Target, a galectin from jawed vertebrates (possibly a single domain): MALRFEASYPEGLCPGWSVIVKGETSSNANMFEINFLCNAGDQIAFHFNPRFSDSRIVCNSFLSNRWGPEEVTDTFPLKEKEPFQIEIYSDPDYFHVSIDENKILQYKHRQKQLSAITKLQVVKDVRISSMEITKRGLY

Starting design, an 88-residue minibinder: PPEHFYFLTFLHEKLPGVVVEKLLLEGKPNEVVIKASAKSMLDPPEKVAEDVKKLVKEFAKRYGANVKLEKIEPKPGNIILAEFVLRE

The two are predicted to dock like this:
């Protein structure tokens, strides 16, 4: 019910790709997710999960049928009903996340086969006004 | 999954050697605008442009979809620029 956006890139979305999500949350937003998925099974290479209920951003991966350790940041620059821009850029070592042009975190790749990261998905309490997906790097 | 996902997947599967390097999707009530910049690694960009025209018509007919090709421009450097509009 909560799928907001999905796109598949069989050649891979990592490394060297930039994803810019422009949107806003609904008035009763609890959380939303931006997921970078692998082409095999239900694997999630990068789970980016802003939670409004406790003002935390939780990042993790779902590999080998289990969640890894959570990486949590207390920097929460999102507000309900306010437009935002989230940029996620990948290099060979990290996902880099910026909100409204301010870098907020980086996430070291746990999925080492980067070419297997082939799907982008946005779900739950968010309304998307635009998505921009661009190959920036030559890796 | 939303209809534009099926459309993009359909094109990708039928356009070998075409690599999309920039993709912009903008949503409005009852429509999605898709702007793409791609490189053609196998065929001349003019051939790819003609294939895209055919595939848009094929997708619309096969799935009953309201998809229109607003722009298709082969460019120097094996580049193709395309714009599509999908309406509900």
């Amino acid at each position: 019910m909560a799928l907001r956006f999905e796109a598949s890139y069989p050649e891979g979305l990592c490394p060297g790709w930039s994803v810019i999500v422009k949107g806003e949350t609904s008035s009763n937003a609890n959380m939303f997710e931006i997921n970078f998925l692998c082409n095999a099974g239900d694997q999630i290479a990068f789970h980016f999960n802003p939670r409004f209920s406790d003002s935390r951003i939780v990042c993790n991966s779902f590999l080998s049928n289990r969640w890894g350790p959570e990486e949590v940041t207390d920097t929460f620059p999102l507000k309900e009903k306010e437009p935002f821009q989230i940029e996620i850029y990948s290099d060979p070592d990290y996902f880099h996340v910026s909100i409204d042009e301010n870098k907020i975190l980086q996430y070291k790749h746990r999925q080492k086969q980067l070419s297997a990261i082939t799907k982008l998905q946005v779900v739950k309490d968010v309304r998307i006004s635009s998505m921009e997906i661009t190959k920036r790097g030559l890796y | 999954p939303p209809e534009h996902f099926y459309f993009l997947t359909f094109l990708h599967e039928k356009l070998p050697g075409v690599v999309v390097e920039k993709l912009l999707l903008e949503g409005k009530p009852n429509e999605v605008v898709i702007k793409a910049s791609a490189k053609s690694m196998l065929d001349p960009p003019e051939k790819v442009a003609e294939d895209v025209k055919k595939l848009v018509k094929e997708f619309a007919k096969r799935y009953g979809a309201n998809v229109k090709l607003e722009k298709i421009e082969p460019k120097p450097g094996n580049i193709i620029l395309a714009e599509f509009v999908l309406r509900e």

The site spans two largely strand-forming stretches of the target, around L3 to Y9 and I128 to K135. The binder's first strand pairs with the latter through backbone hydrogen bonds from E21, L23, L25 and G27, while its first helix lies against the former. All structures and binding changes here are computed predictions, not observations. Each mutant is compared with the parent sequence, the best design so far.

## Mutant 1

Q: Should F5->M/L23->A go into the affinity-maturation round?

A: No; it is predicted to undermine binding. In the parent sequence, helix residue F5 rests on target E6, and strand residue L23 on target I133. The mutant cannot be placed reliably. Alanine probably covers I133 poorly, though either replacement could be responsible.

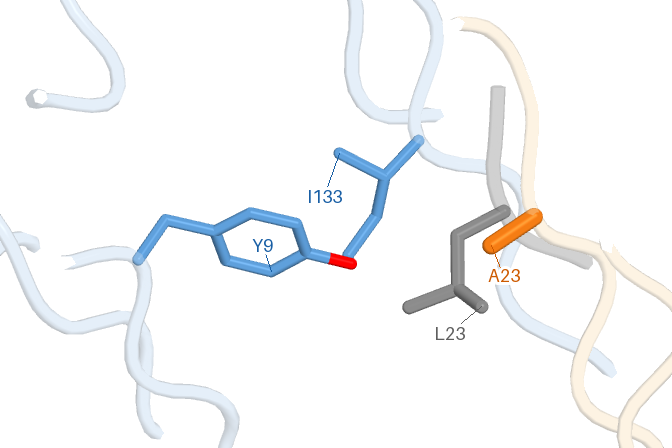
L23->A near target Y9 and I133, with the old side chain gray, the new one orange and target residues blue. Only one of the repeated predictions is pictured each time, with dashes for its possible hydrogen bonds; the text follows the consensus of the predictions, so the two can differ.

## Mutant 2

Q: What is the expected binding outcome of F5->K/L23->T?

A: Diminished binding is expected. No dependable pose emerges. Lysine might seem to suit target E6, but any attraction apparently fails to offset losing the ring, putting a smaller, polar threonine against target I133, or both.

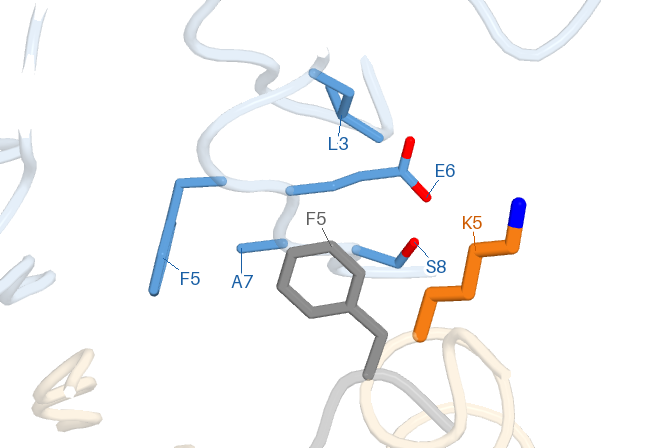
F5->K beside target L3, F5, E6, A7 and S8.

## Mutant 3

Q: At your best estimate, does K22->E/L24->V strengthen, weaken or preserve binding?

A: It weakens it, by this prediction. Both original strand residues touch target E132, K22 through a salt bridge. The mutant's placement is uncertain, but glutamate would plausibly repel E132, and valine has less reach than leucine.

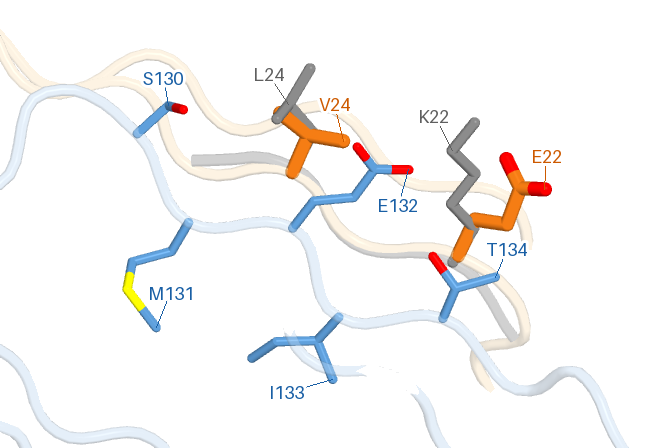
K22->E/L24->V laid onto the parent's pose, beside target S130 to T134.

## Mutant 4

Q: Could V19->S cost the binder some of its grip?

A: No, the modelled grip tightens greatly, and S19 enters the parent sequence. Neither residue at this first-strand position has a steady target contact. Elsewhere, binder P2 gains contact with target E6, and binder F5 with target S8. The effect may be indirect, as local contacts do not explain it.

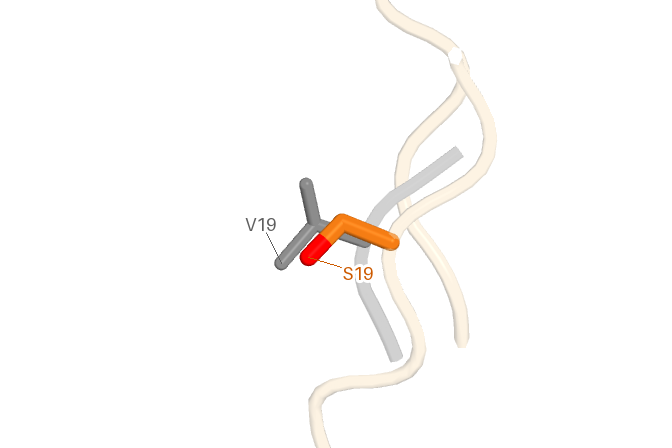
V19->S, with no target residue close enough to draw.

## Mutant 5

Q: How does predicted affinity change with K22->L/L24->K?

A: Predicted affinity falls sharply. Leucine cannot keep binder K22's salt bridge to target E132, and a lysine two places along the strand apparently does not substitute. Without a trustworthy pose, this remains an inference.

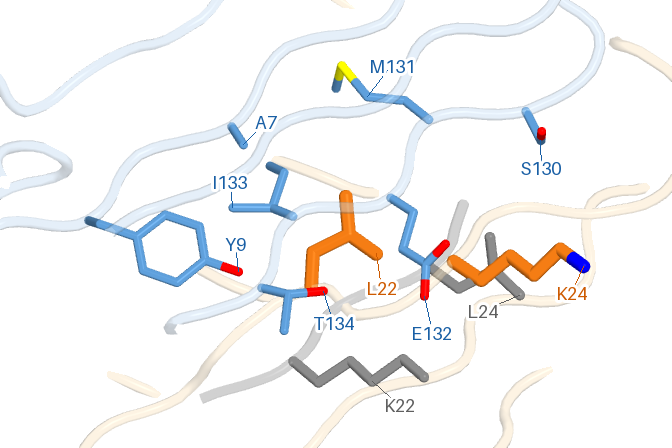
K22->L/L24->K laid onto the parent's pose, with target A7, Y9 and S130 to T134.

## Mutant 6

Q: Should V20->I be carried into affinity maturation?

A: No; it lowers predicted binding. Either side chain at this strand position sits against target Y9. Binder S19 gains a hydrogen bond to target E11, while binder P2 loses target E6. That exchange does not clearly explain the decline.

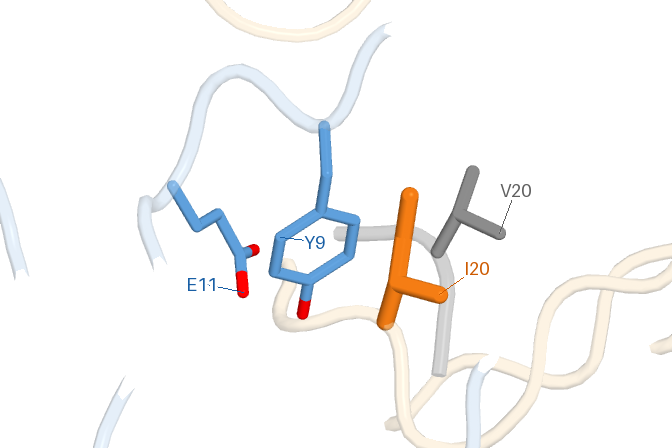
V20->I beside target Y9 and E11.

## Mutant 7

Q: What binding outcome is expected from V20->W/K22->N?

A: Binding is predicted to diminish. Tryptophan only grazes target Y9, E11 and W17, and asparagine gives up the salt bridge to target E132. The binder shifts, rearranging its helix contacts. Tryptophan may be too bulky here, but its effect cannot be separated from the lost charge.

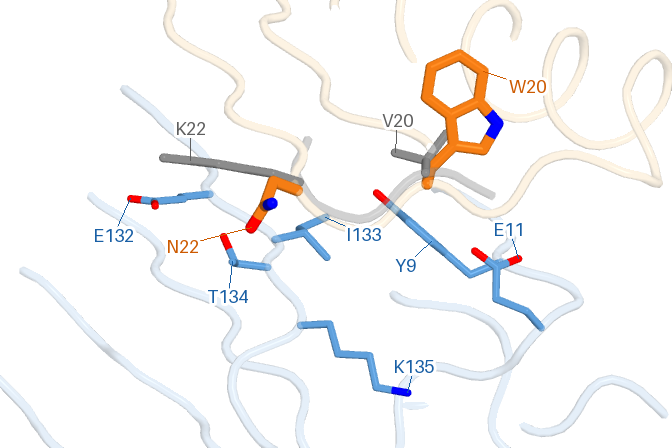
V20->W/K22->N with target Y9, E11 and E132 to K135.

## Mutant 8

Q: Would you estimate that V32->K strengthens, weakens or preserves binding?

A: It weakens it, by the computed estimate. V32, on the binder's second strand, lies against target L3, whereas lysine finds no steady partner. Binder P2 also loses target E6, although binder E26 gains target S130. Losing a hydrophobic contact is the likely cost.

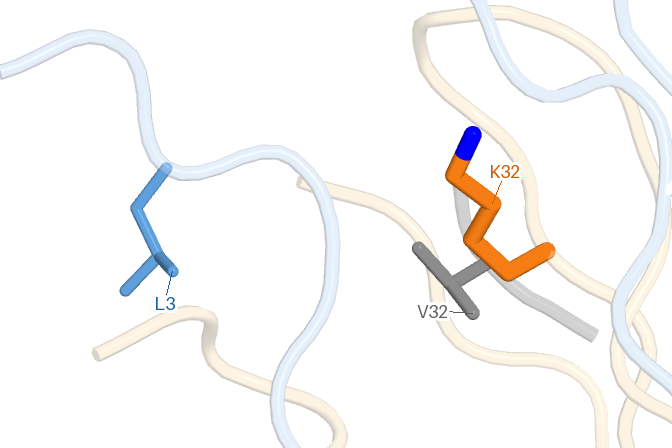
V32->K beside target L3.

## Mutant 9

Q: Could F5->I/L25->N loosen the binder's hold?

A: Yes, the predicted hold loosens greatly. In the parent sequence, binder F5 covers target E6, A7 and S8, and L25 meets the target's own F5. No reliable arrangement survives. Polar asparagine probably suits that aromatic ring poorly, though the helix replacement may contribute.

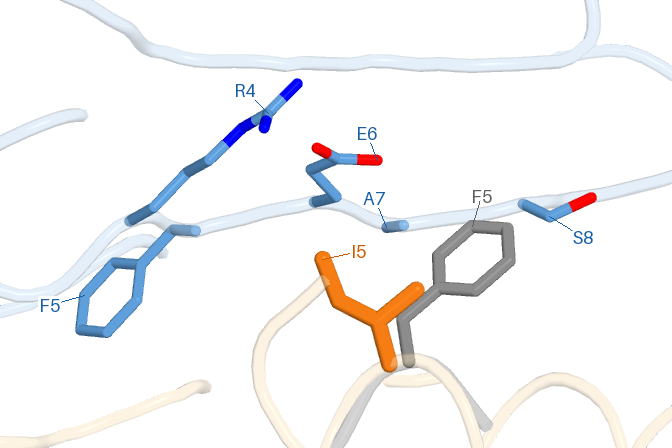
F5->I laid onto the parent's pose, beside target R4 to S8.

## Mutant 10

Q: What happens to predicted affinity with V20->F/G27->N?

A: Predicted affinity rises, and both replacements join the parent sequence. F20 keeps the packing against target Y9 and adds a backbone hydrogen bond to it. At the strand's other end, N27 retains the backbone pairing with target S129, rests against it and hydrogen-bonds to the backbone of target I128. The pose shifts, moving binder F5 from target A7 and S8 toward target L3 and F5. Either replacement could supply the gain.

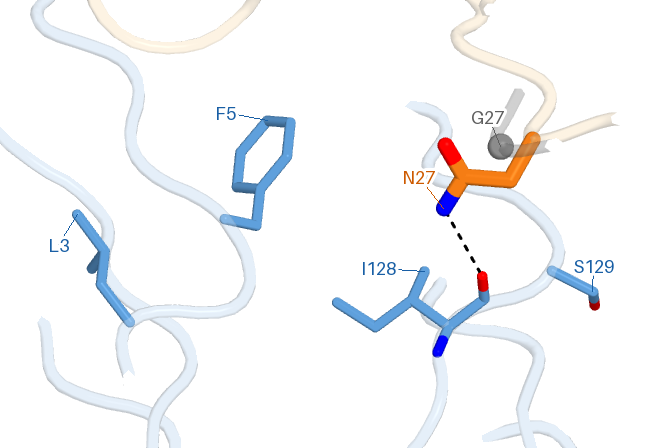
G27->N with target L3, F5, I128 and S129.

## Mutant 11

Q: Does F5->R/K22->Y belong in the affinity-maturation round?

A: No; it severely undermines predicted binding. Binder F5 spans target L3 to E6, but arginine merely brushes L3. K22 by now only skims target E132 to T134, whereas Y22 pairs with the backbone of target E6. The displaced binder loses its backbone bonds to target I133 and K135, which probably accounts for much of the damage.

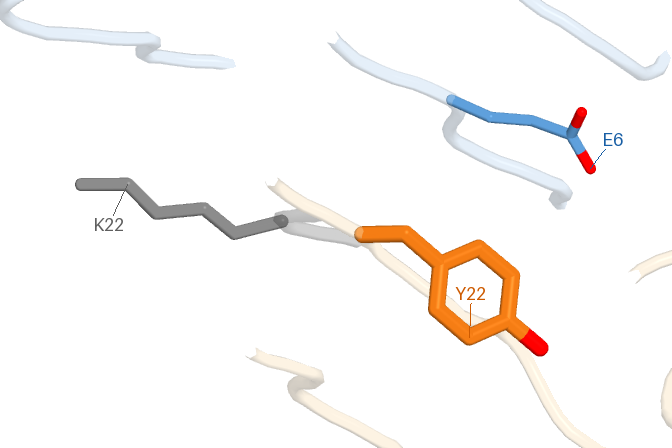
K22->Y near target E6, with the old binder laid onto the new pose.

## Mutant 12

Q: What is the expected effect of L24->Y on binding?

A: Binding is expected to stay about the same, so L24 remains. Leucine lightly touches target S130 to E132, while tyrosine settles against S130 and E132. Extra contact at this strand position seems to add little.

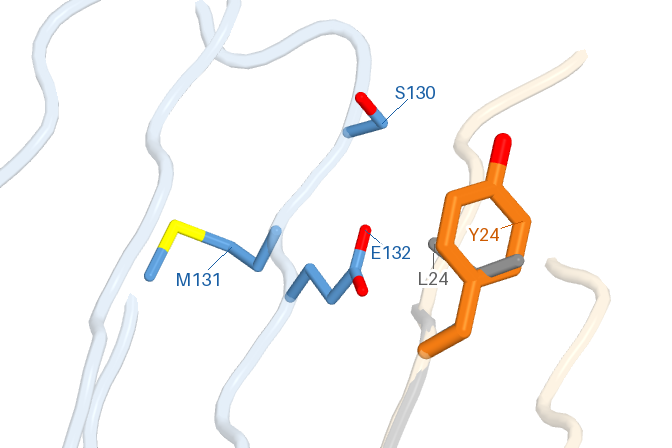
L24->Y beside target S130, M131 and E132.

## Mutant 13

Q: Is H4->E/L24->V likely to strengthen, weaken or preserve binding?

A: It weakens it greatly, by this prediction. Neither histidine nor glutamate at helix position 4 holds a steady target contact, and V24 only grazes target S130, where leucine also reaches M131 and E132. These small differences do not explain so large a loss.

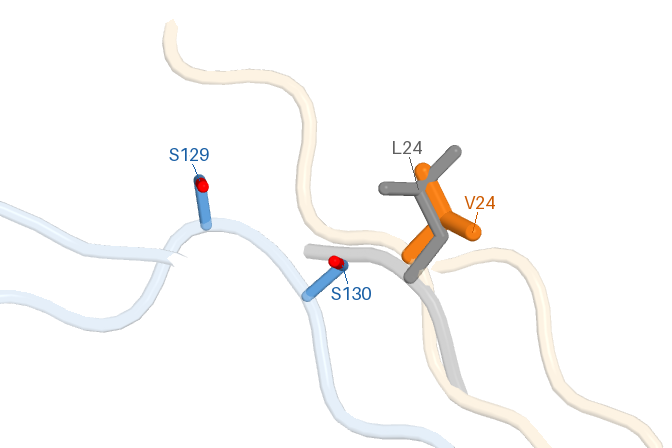
L24->V near target S129 and S130, with the old binder laid onto the new pose.

## Mutant 14

Q: Could E21->R/E26->I cost the binder some grip?

A: Yes, the modelled grip loosens sharply. Binder E21 holds target K135 by a backbone bond and a salt bridge, but arginine pairs with target E11 instead. Binder E26 skims target S129 and S130, while isoleucine meets target F5. The charge reversal may help pull the strand into this shifted pose.

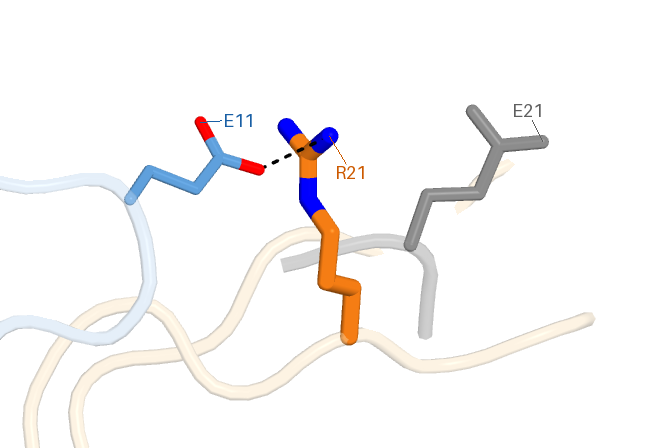
E21->R near target E11, with the old binder laid onto the new pose.

## Mutant 15

Q: How does predicted affinity respond to F5->V/E26->V?

A: Predicted affinity rises, and both replacements are kept. V5 retains contact with target F5 and E6 but releases L3 and R4. Binder P1 now meets target L3, P2 meets target R4, and H4 hydrogen-bonds to that arginine's backbone. The smaller side chain may let the binder's N-terminus settle closer. V26, like glutamate, only brushes target S129 and S130, but may share the credit.

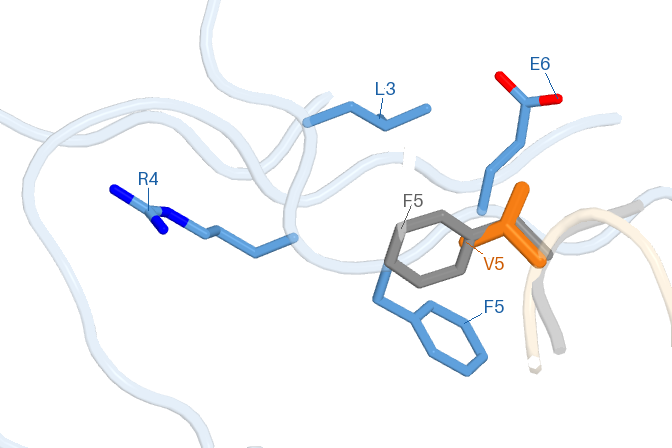
F5->V beside target L3, R4, F5 and E6.

## Mutant 16

Q: Should L25->K/V26->G go forward into affinity maturation?

A: No; predicted binding suffers badly. Binder L25 lies on target F5 and pairs with the backbone of target M131, while V26 makes only glancing contact. The mutant has no credible pose. Lysine probably disrupts the hydrophobic packing, and flexible glycine may destabilize the strand.

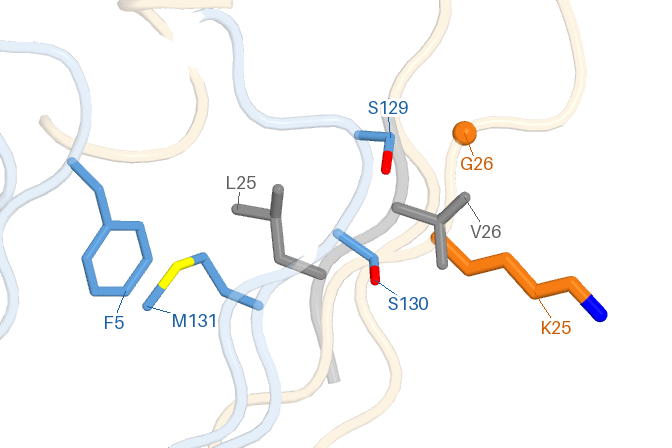
L25->K/V26->G laid onto the parent's pose, with target F5 and S129 to M131.

## The best design

The best design carries F5->V/V19->S/V20->F/E26->V/G27->N and is predicted to bind far better than the start.

Its sequence: PPEHVYFLTFLHEKLPGVSFEKLLLVNKPNEVVIKASAKSMLDPPEKVAEDVKKLVKEFAKRYGANVKLEKIEPKPGNIILAEFVLRE

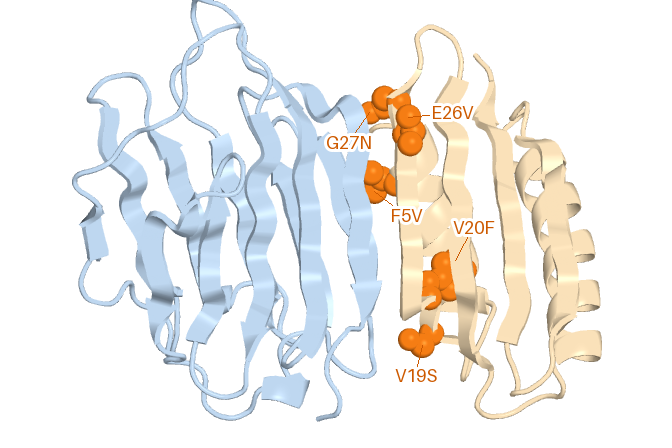
The whole complex, with the target pale blue, the binder pale orange and side chains that differ from the start as orange spheres.

The predictions favor a binder strand whose positions 21, 23, 25 and 27 pair with the backbone of target K135, I133, M131 and S129, respectively. The favored side chains are glutamate at 21 for target K135, and leucines at 23 and 25 for target I133 and F5. Aromatic F20, against target Y9, and polar N27, reaching target I128, are favored as a pair, as are valines at 5 and 26. Serine at 19 gives a large predicted gain without a steady contact of its own, and position 24 accepts leucine or tyrosine.

The predictions disfavor isoleucine at binder position 20 and lysine in place of hydrophobic V32. Less certainly, because the evidence comes from paired replacements, they argue against shrinking L23, making L25 polar or charged, reversing the charge of E21, replacing K22, putting a positive charge at position 5, or combining glutamate at 4 with valine at 24.